Target, the chromosome partitioning protein ParB from Chloroflexota (possibly a single domain): MSTEYHIRLIGSQRRSWRVDRLRSLSADFEPKLVQIAEIRELDTVYWFDSEFLPTCRAVIEHAERIRTADVSDPILLSPDGCVVDGMHRVARAFLDGLTSINAVQLLDYPEPDRIS

Starting binder, a nanobody numbered sequentially along its chain: EVQLQASGGGLVQAGGSLRLSCAASGSSIFSLIMAWYRQSPGKERELVAKSTLLGTYYADSVKGRFTISNDAAKNTVDLQMNSLKPEDTAVYYCNAVRRYRSYPGENIREVWGQGTQVTVSS

In silico complex, binder last:
């Protein structure tokens, strides 16, 4: 069984939230259109880092997730506007030539599921 | 969907060796951070060894005795355990992580395999 977490480092604490919980808490929020050109994560290092290098295989695996992404499913934004869930949907919408995508934005972070 | 199958546990005398294997399906092991953890009764699960594309990491208690390695043909990550001590007795779990950076934080997807018992008798 796999679980997806969103993690923030605040001081010395790593605060973790299950992504499915965050999606559930925001399920009744009204979606808004976000301009794809304004999504800064398109122009930052998002999926890769010093431990997850962009090997040809890794790029292919992300390309498949982009190809199969459902752009009708709203993406999830953090209270500060970062993409928490749906970056493959953003990428798919970009490749399809769309200018906007539906998003739901958290108003605040709830109590974390784990602190470490 | 990534799934992990751990195997290779058993009973061994102190000073002996065992080799654990973690088979991954649904993704190449080279697209993941693969790790071995262990848990003794009444204790928290602890990291034993971690394998990344940039290198390997070991807990101090096993350094020099355990070796984590990859088998590309079998898509497995193995833990060679030498010079075993009774203190190494635990259930061993393999773990896989895929991490997505989400500035200023991160997202991870974590998968655990079933445990395999290692018992080291004196």
């Amino acid at each position: 069984m796999s679980t997806e977490y969103h993690i923030r480092l605040i001081g010395s604490q790593r605060r973790s939230w299950r992504v499915d919980r965050l999606r559930s808490l925001s399920a009744d929020f009204e979606p808004k259109l976000v301009q794809i050109a304004e999504i800064r994560e398109l122009d930052t290092v998002y999926w890769f880092d010093s431990e997850f290098l962009p090997t040809c295989r890794a790029v292919i695996e992300h390309a498949e997730r982009i190809r199969t992404a459902d752009v009708s499913d709203p993406i999830l934004l953090s209270p500060d506007g970062c993409v928490v869930d749906g970056m493959h949907r953003v990428a798919r919408a970009f490749l399809d030539g769309l200018t906007s995508i539906n998003a739901v934005q958290l108003l605040d972070y709830p109590e974390p599921d784990r602190i470490s | 969907e990534v799934q992990l199958q751990a195997s290779g546990g058993g009973l061994v005398q102190a000073g002996g060796s065992l080799r654990l294997s973690c088979a991954a399906s649904g993704s190449s092991i080279f697209s993941l951070i693969m790790a071995w953890y262990r848990q003794s009764p009444g204790k928290e699960r602890e990291l034993v060894a971690k394998s990344t594309l940039l290198g390997t990491y070991y807990a101090d208690s096993v350094k020099g005795r355990f070796t984590i390695s990859n088998d590309a043909a079998k898509n497995t990550v193995d833990l060679q355990m030498n010079s075993l001590k009774p203190e190494d007795t635990a259930v061993y779990y393999c773990n896989a992580v895929r991490r997505y950076r989400s500035y200023p934080g991160e997202n991870i997807r974590e998968v655990w395999g079933q445990g395999t018992q290692v018992t080291v008798s004196s």

The site combines the target's N-terminal strand (M1 to R8), a loop from T44 to T55, and a helix carrying R57, E61 and R65. The binder's CDR3 pairs with the strand and reaches the loop, while CDR1 meets the helix. Every structure here, and every gain, loss or tie, is a computational estimate rather than a measurement. All changes are to the binder, and each mutant is built on the current lead and compared with it.

## Mutant 1: R101I and N107T

Is the R101I, N107T mutant predicted to strengthen or weaken binding?

Prediction: It weakens binding greatly.

In the starting binder's CDR3, R101 forms a salt bridge with target D49, and N107 hydrogen-bonds to target H6 and the V84 backbone. The mutant cannot be placed reliably on the target, and this pair alone cannot show which change is responsible.

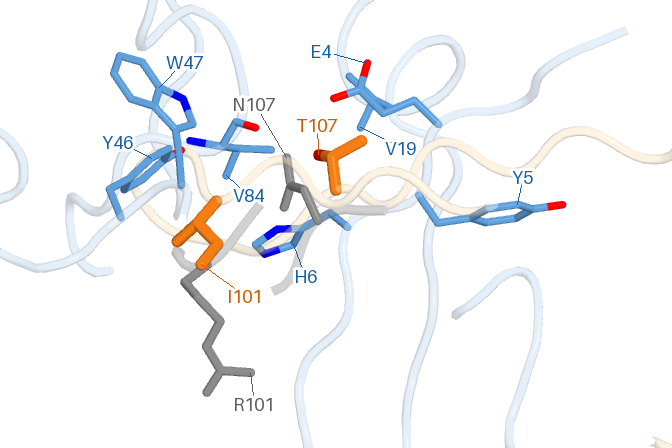
R101I and N107T, laid onto the earlier pose near target H6, Y46 and V84, with old side chains gray, new ones orange and target residues blue. Only one of the repeated predictions is pictured each time, with dashes for its possible hydrogen bonds; the text goes by what most predictions agree on, which may be fewer bonds.

## Mutant 2: Y100S

How would you describe the impact of Y100S on binding?

Prediction: Negligible, most likely.

Y100 in CDR3 rests against target W47 and H62, whereas serine touches Y46 and W47. Binder W112 gains a backbone hydrogen bond to target M1, while a few contacts elsewhere lapse. The aromatic ring appears dispensable.

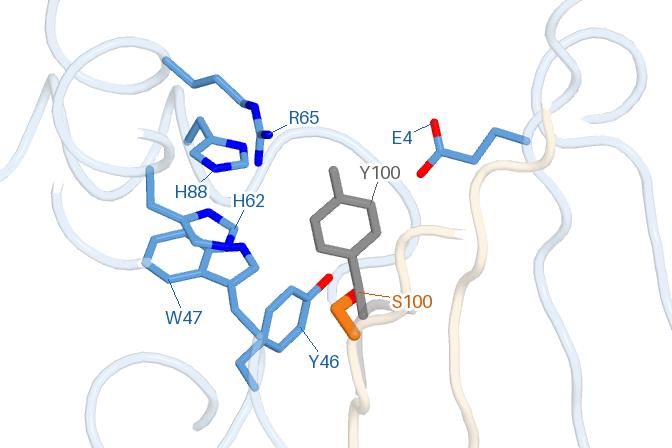
Y100S with target Y46, W47 and H62.

## Mutant 3: Y100D and E106M

If you tried Y100D with E106M, what would you anticipate for binding?

Prediction: A decline.

Methionine cannot keep the salt bridge from binder E106 to target R14, and aspartate brings negative charge near target E4. Either could matter, but the modelled complex is too uncertain to tell.

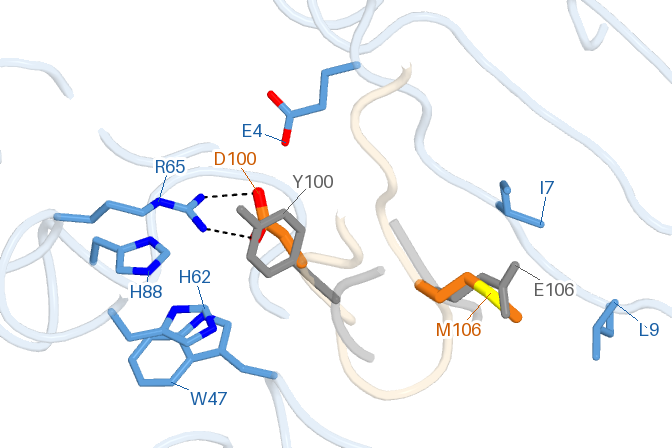
Y100D and E106M with target E4, I7 and W47.

## Mutant 4: R98K

What happens to binding when the binder carries R98K?

Prediction: It probably stays level.

Like arginine, lysine at this CDR3 position forms a salt bridge with target E61 and sits close to the positive R65. Keeping the charge plausibly preserves that balance.

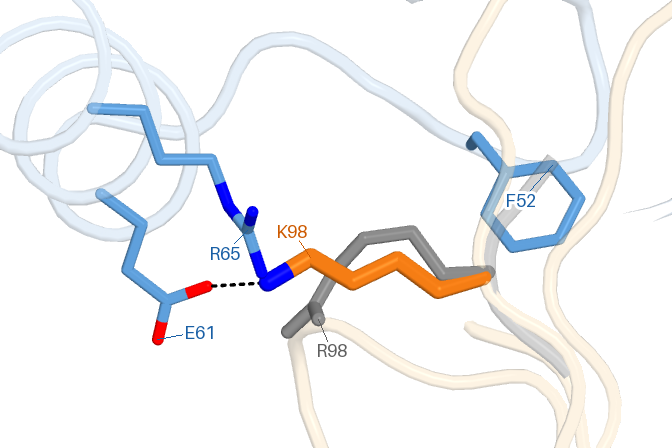
R98K with target F52, E61 and R65.

## Mutant 5: R101I

Does R101I alone leave binding unchanged?

Prediction: No, binding goes down.

Arginine lies against target Y46 and D49 and pairs with the aspartate's charge. Isoleucine cannot form that salt bridge, a likely cost, although no dependable pose emerges to confirm it. The decline is smaller than in mutant 1, suggesting that N107T also hurt there.

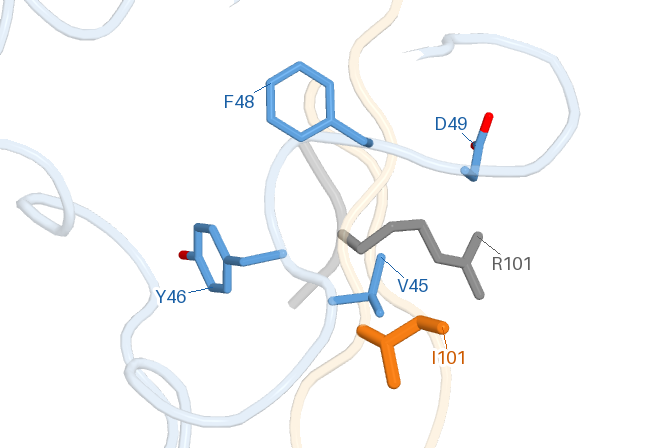
R101I with target Y46 and D49.

## Mutant 6: S31T and Y100N

Is the S31T, Y100N mutant a stronger binder than the current lead?

Prediction: Yes, stronger.

In CDR1, threonine keeps serine's hydrogen bond to target E61 and adds packing against R57, A58 and E61, plausibly through its extra methyl group. N100 trades tyrosine's contacts with target W47 and H62 for hydrogen bonds to E4 and R65. Either change may supply the gain, and both enter the new lead.

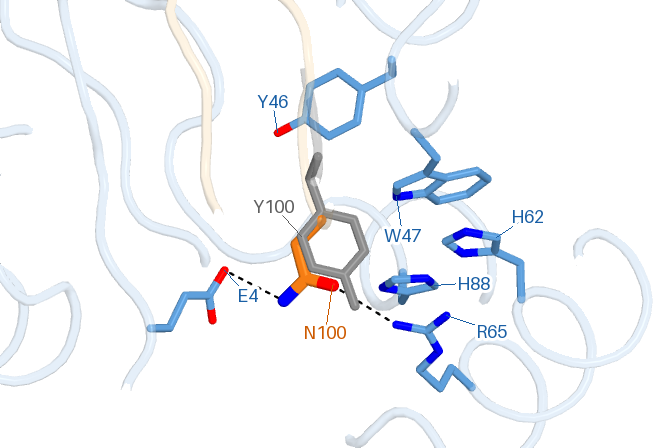
Y100N with target E4, W47, H62 and R65.

## Mutant 7: N107T

Is N107T predicted to strengthen or weaken binding?

Prediction: It weakens binding.

In the current lead, N107 hydrogen-bonds to target E4, H6 and the V84 backbone. Threonine keeps only the V84 bond and merely rests against E4. Its single hydroxyl probably cannot replace an amide that both donates and accepts through separate atoms.

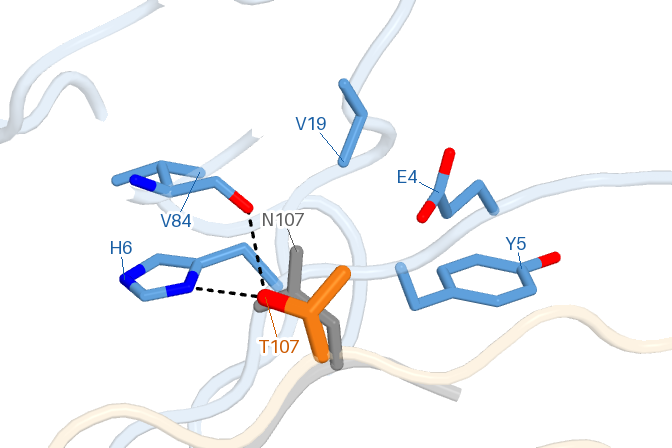
N107T with target E4, H6 and V84.

## Mutant 8: R98E and G105Y

How would you describe the impact of R98E with G105Y?

Prediction: Negative, most likely.

E98 turns a like-charge encounter with target R65 into a salt bridge. Where binder G105 only grazes the target, tyrosine contacts H6, R8, D80 and C82. Both look attractive, yet binder N100 loses its hydrogen bond to target R65, and binder W112 its bond to target M1. These losses may outweigh the gains, but neither change is isolated.

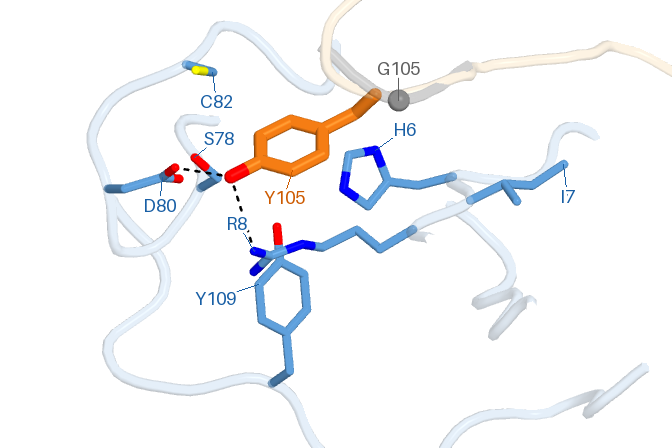
G105Y with target H6, R8, D80 and C82.

## Mutant 9: I108V

If you tried I108V, what would you anticipate for binding?

Prediction: A decline.

Binder I108 pairs with the backbone of target Y5 and nestles against Y5 and I7. Valine keeps the backbone bond and the I7 contact but loses the packing on Y5. One carbon fewer seems to leave this hydrophobic patch underfilled.

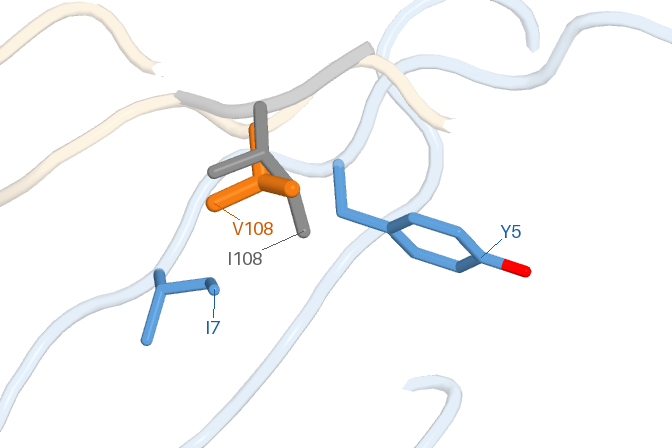
I108V with target Y5 and I7.

## Mutant 10: N107H

What happens to binding when the binder carries N107H?

Prediction: It probably deteriorates sharply.

Histidine still hydrogen-bonds to target H6 and now touches R8, but asparagine's bonds to E4 and V84 are gone. Binder N100 also loses its bonds to target E4 and R65. The ring may be too bulky for this polar network.

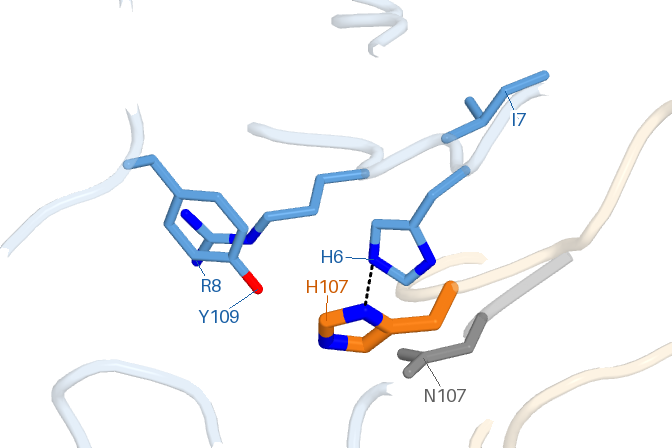
N107H with target H6 and R8, the old binder laid onto the new pose.

## Mutant 11: N100V and N107L

Do N100V and N107L together leave binding unchanged?

Prediction: No, binding falls steeply.

Neither hydrophobic side chain can make the asparagines' hydrogen bonds to target E4, H6, R65 and V84, and the mutant finds no trustworthy pose. Earlier results make N107L a suspect, though N100V may contribute.

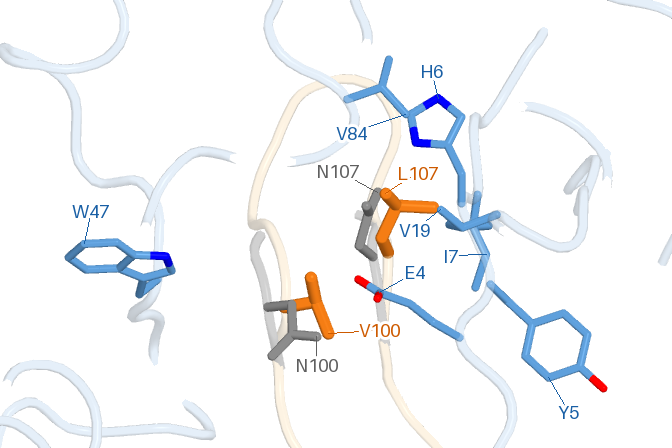
N100V and N107L, laid onto the earlier pose near target E4, H6 and W47.

## Mutant 12: N100S and P104G

Is the N100S, P104G mutant a stronger binder than the current lead?

Prediction: Yes, stronger.

S100 gives up hydrogen bonds to target E4 and R65 and settles against Y46 and W47. At binder position 104, proline's contact with target C82 gives way to a hydrogen bond from the glycine backbone to R8. Binder R101 also regains its salt bridge with target D49. Glycine may let CDR3 relax, but the credit cannot be divided. Both changes carry forward.

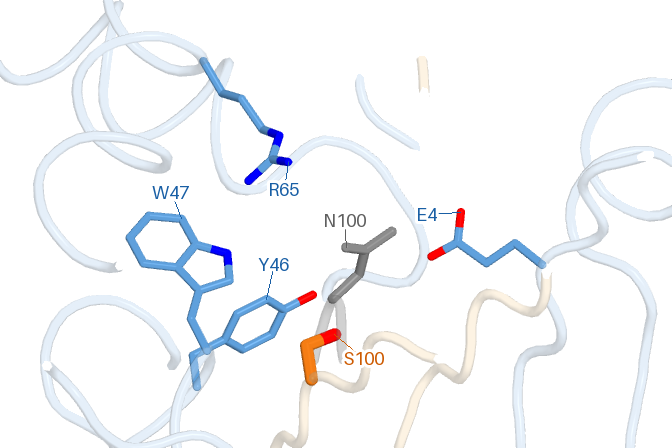
N100S with target E4, Y46, W47 and R65.

## Mutant 13: R98W and V111E

Is the R98W, V111E mutant predicted to strengthen or weaken binding?

Prediction: It weakens binding greatly.

Binder R98 lies near target R65, and binder V111 touches target S2. Tryptophan adds bulk by the helix, and glutamate adds charge beside the paired strand. With no credible model of the complex, the cause stays open.

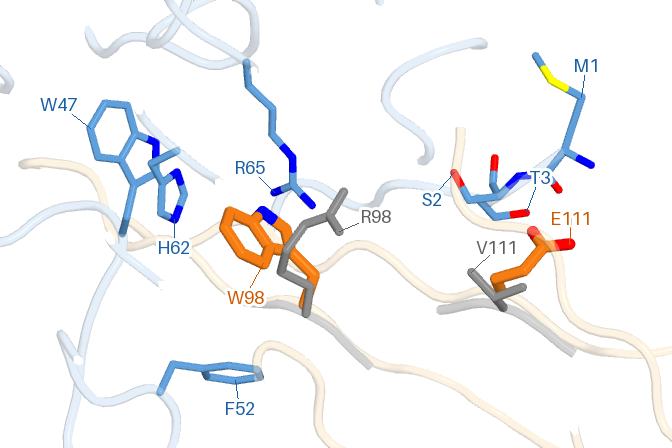
R98W and V111E with target S2, F52 and R65.

## Mutant 14: Y103P

How would you describe the impact of Y103P on binding?

Prediction: Positive, most likely.

Tyrosine in CDR3 leans on target R40, E41 and C82, while proline touches E41 and T44. The contacts alone do not explain the gain, so proline may help by holding the loop in a suitable bend. Y103P joins the current lead.

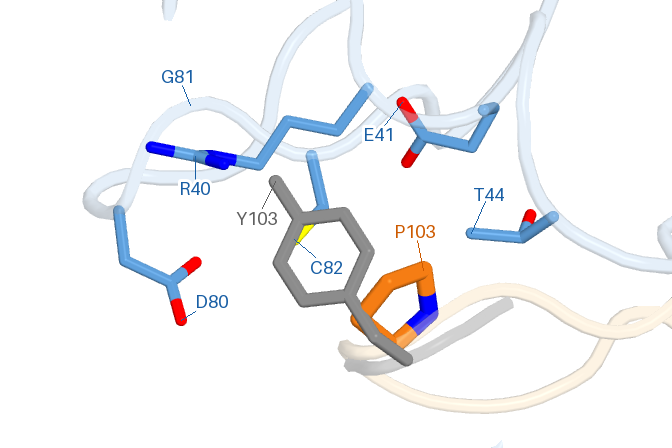
Y103P with target R40, E41, T44 and C82.

## Mutant 15: R101V

If you tried R101V, what would you anticipate for binding?

Prediction: A decline.

Valine keeps the backbone hydrogen bond to target Y46 and touches D49, but the salt bridge is lost. Binder S102 and P103 also slip off target E41. Together with R101I, this suggests that a branched hydrophobic group cannot replace arginine's reach and charge.

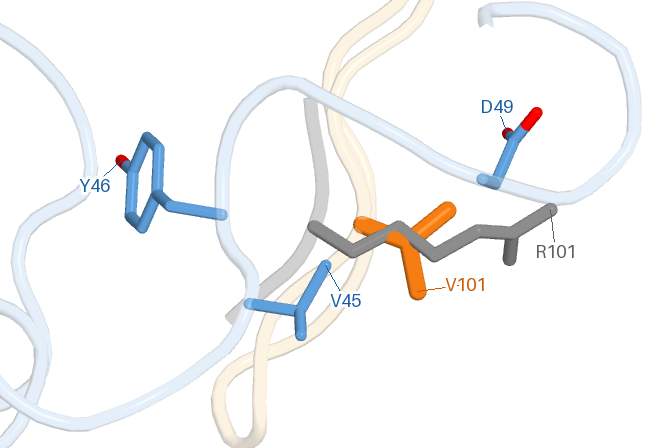
R101V with target Y46 and D49.

## Mutant 16: E106I

What happens to binding when the binder carries E106I?

Prediction: It probably improves.

Isoleucine keeps the backbone bond to target I7, but loses glutamate's packing there and its salt bridge with R14. Elsewhere, binder K50 gains a salt bridge with target E51, and binder G104 switches its hydrogen bond from target R8 to H6. The local contacts do not explain the gain, though isoleucine's preference for strands may steady the pairing. The change is kept.

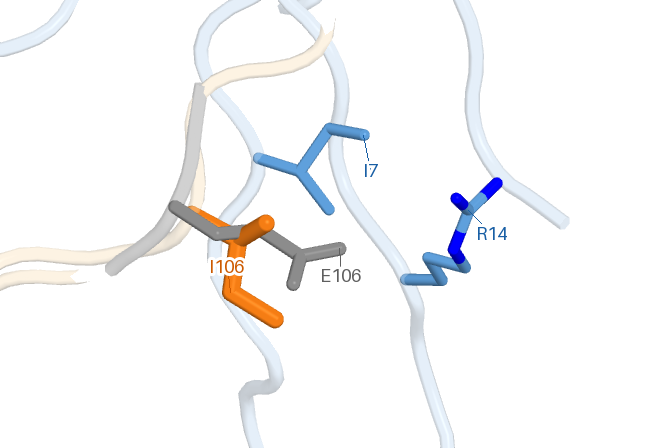
E106I with target I7 and R14.

## The final design

Mutant 16 is the best design overall and is predicted to bind far better than the start. It carries S31T, Y100S, Y103P, P104G and E106I.

Final sequence: EVQLQASGGGLVQAGGSLRLSCAASGSSIFTLIMAWYRQSPGKERELVAKSTLLGTYYADSVKGRFTISNDAAKNTVDLQMNSLKPEDTAVYYCNAVRRSRSPGGINIREVWGQGTQVTVSS

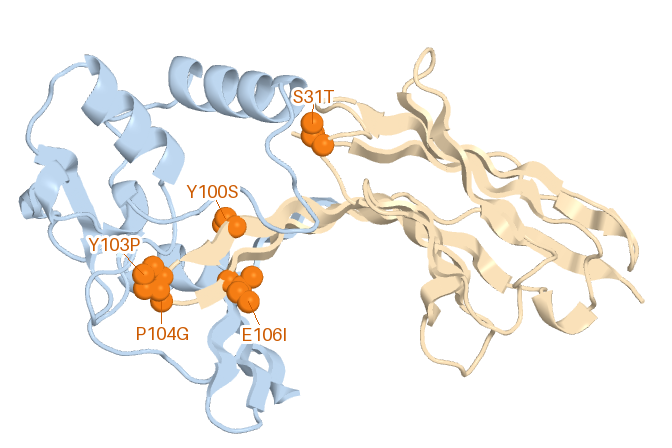
The whole final complex, with the target pale blue, the binder pale orange and side chains that differ from the start as orange spheres.

## What this target wants

The predictions favor a CDR3 that extends the target's N-terminal strand, with binder positions 106, 108, 110 and 112 making backbone bonds to target I7, Y5, T3 and M1. Along this stretch, they prefer isoleucine to glutamate at 106 and to valine at 108. At 107 they favor asparagine, whose amide links target E4, H6 and V84.

The target's acidic loop suits positive partners. Binder R101 pairs with target D49, and the untested R99 with D49 and E51. Proline is favored at binder position 103, and a small polar residue suffices at 100. Binder T31, against the target helix, and G104 both fit well, though each arrived with a second change. Position 98 accepts arginine or lysine.

The predictions argue against branched hydrophobic residues at 101, threonine or histidine at 107, and trimming I108. Glutamate or tryptophan at 98 also warrants caution, although each was tried only as part of a pair.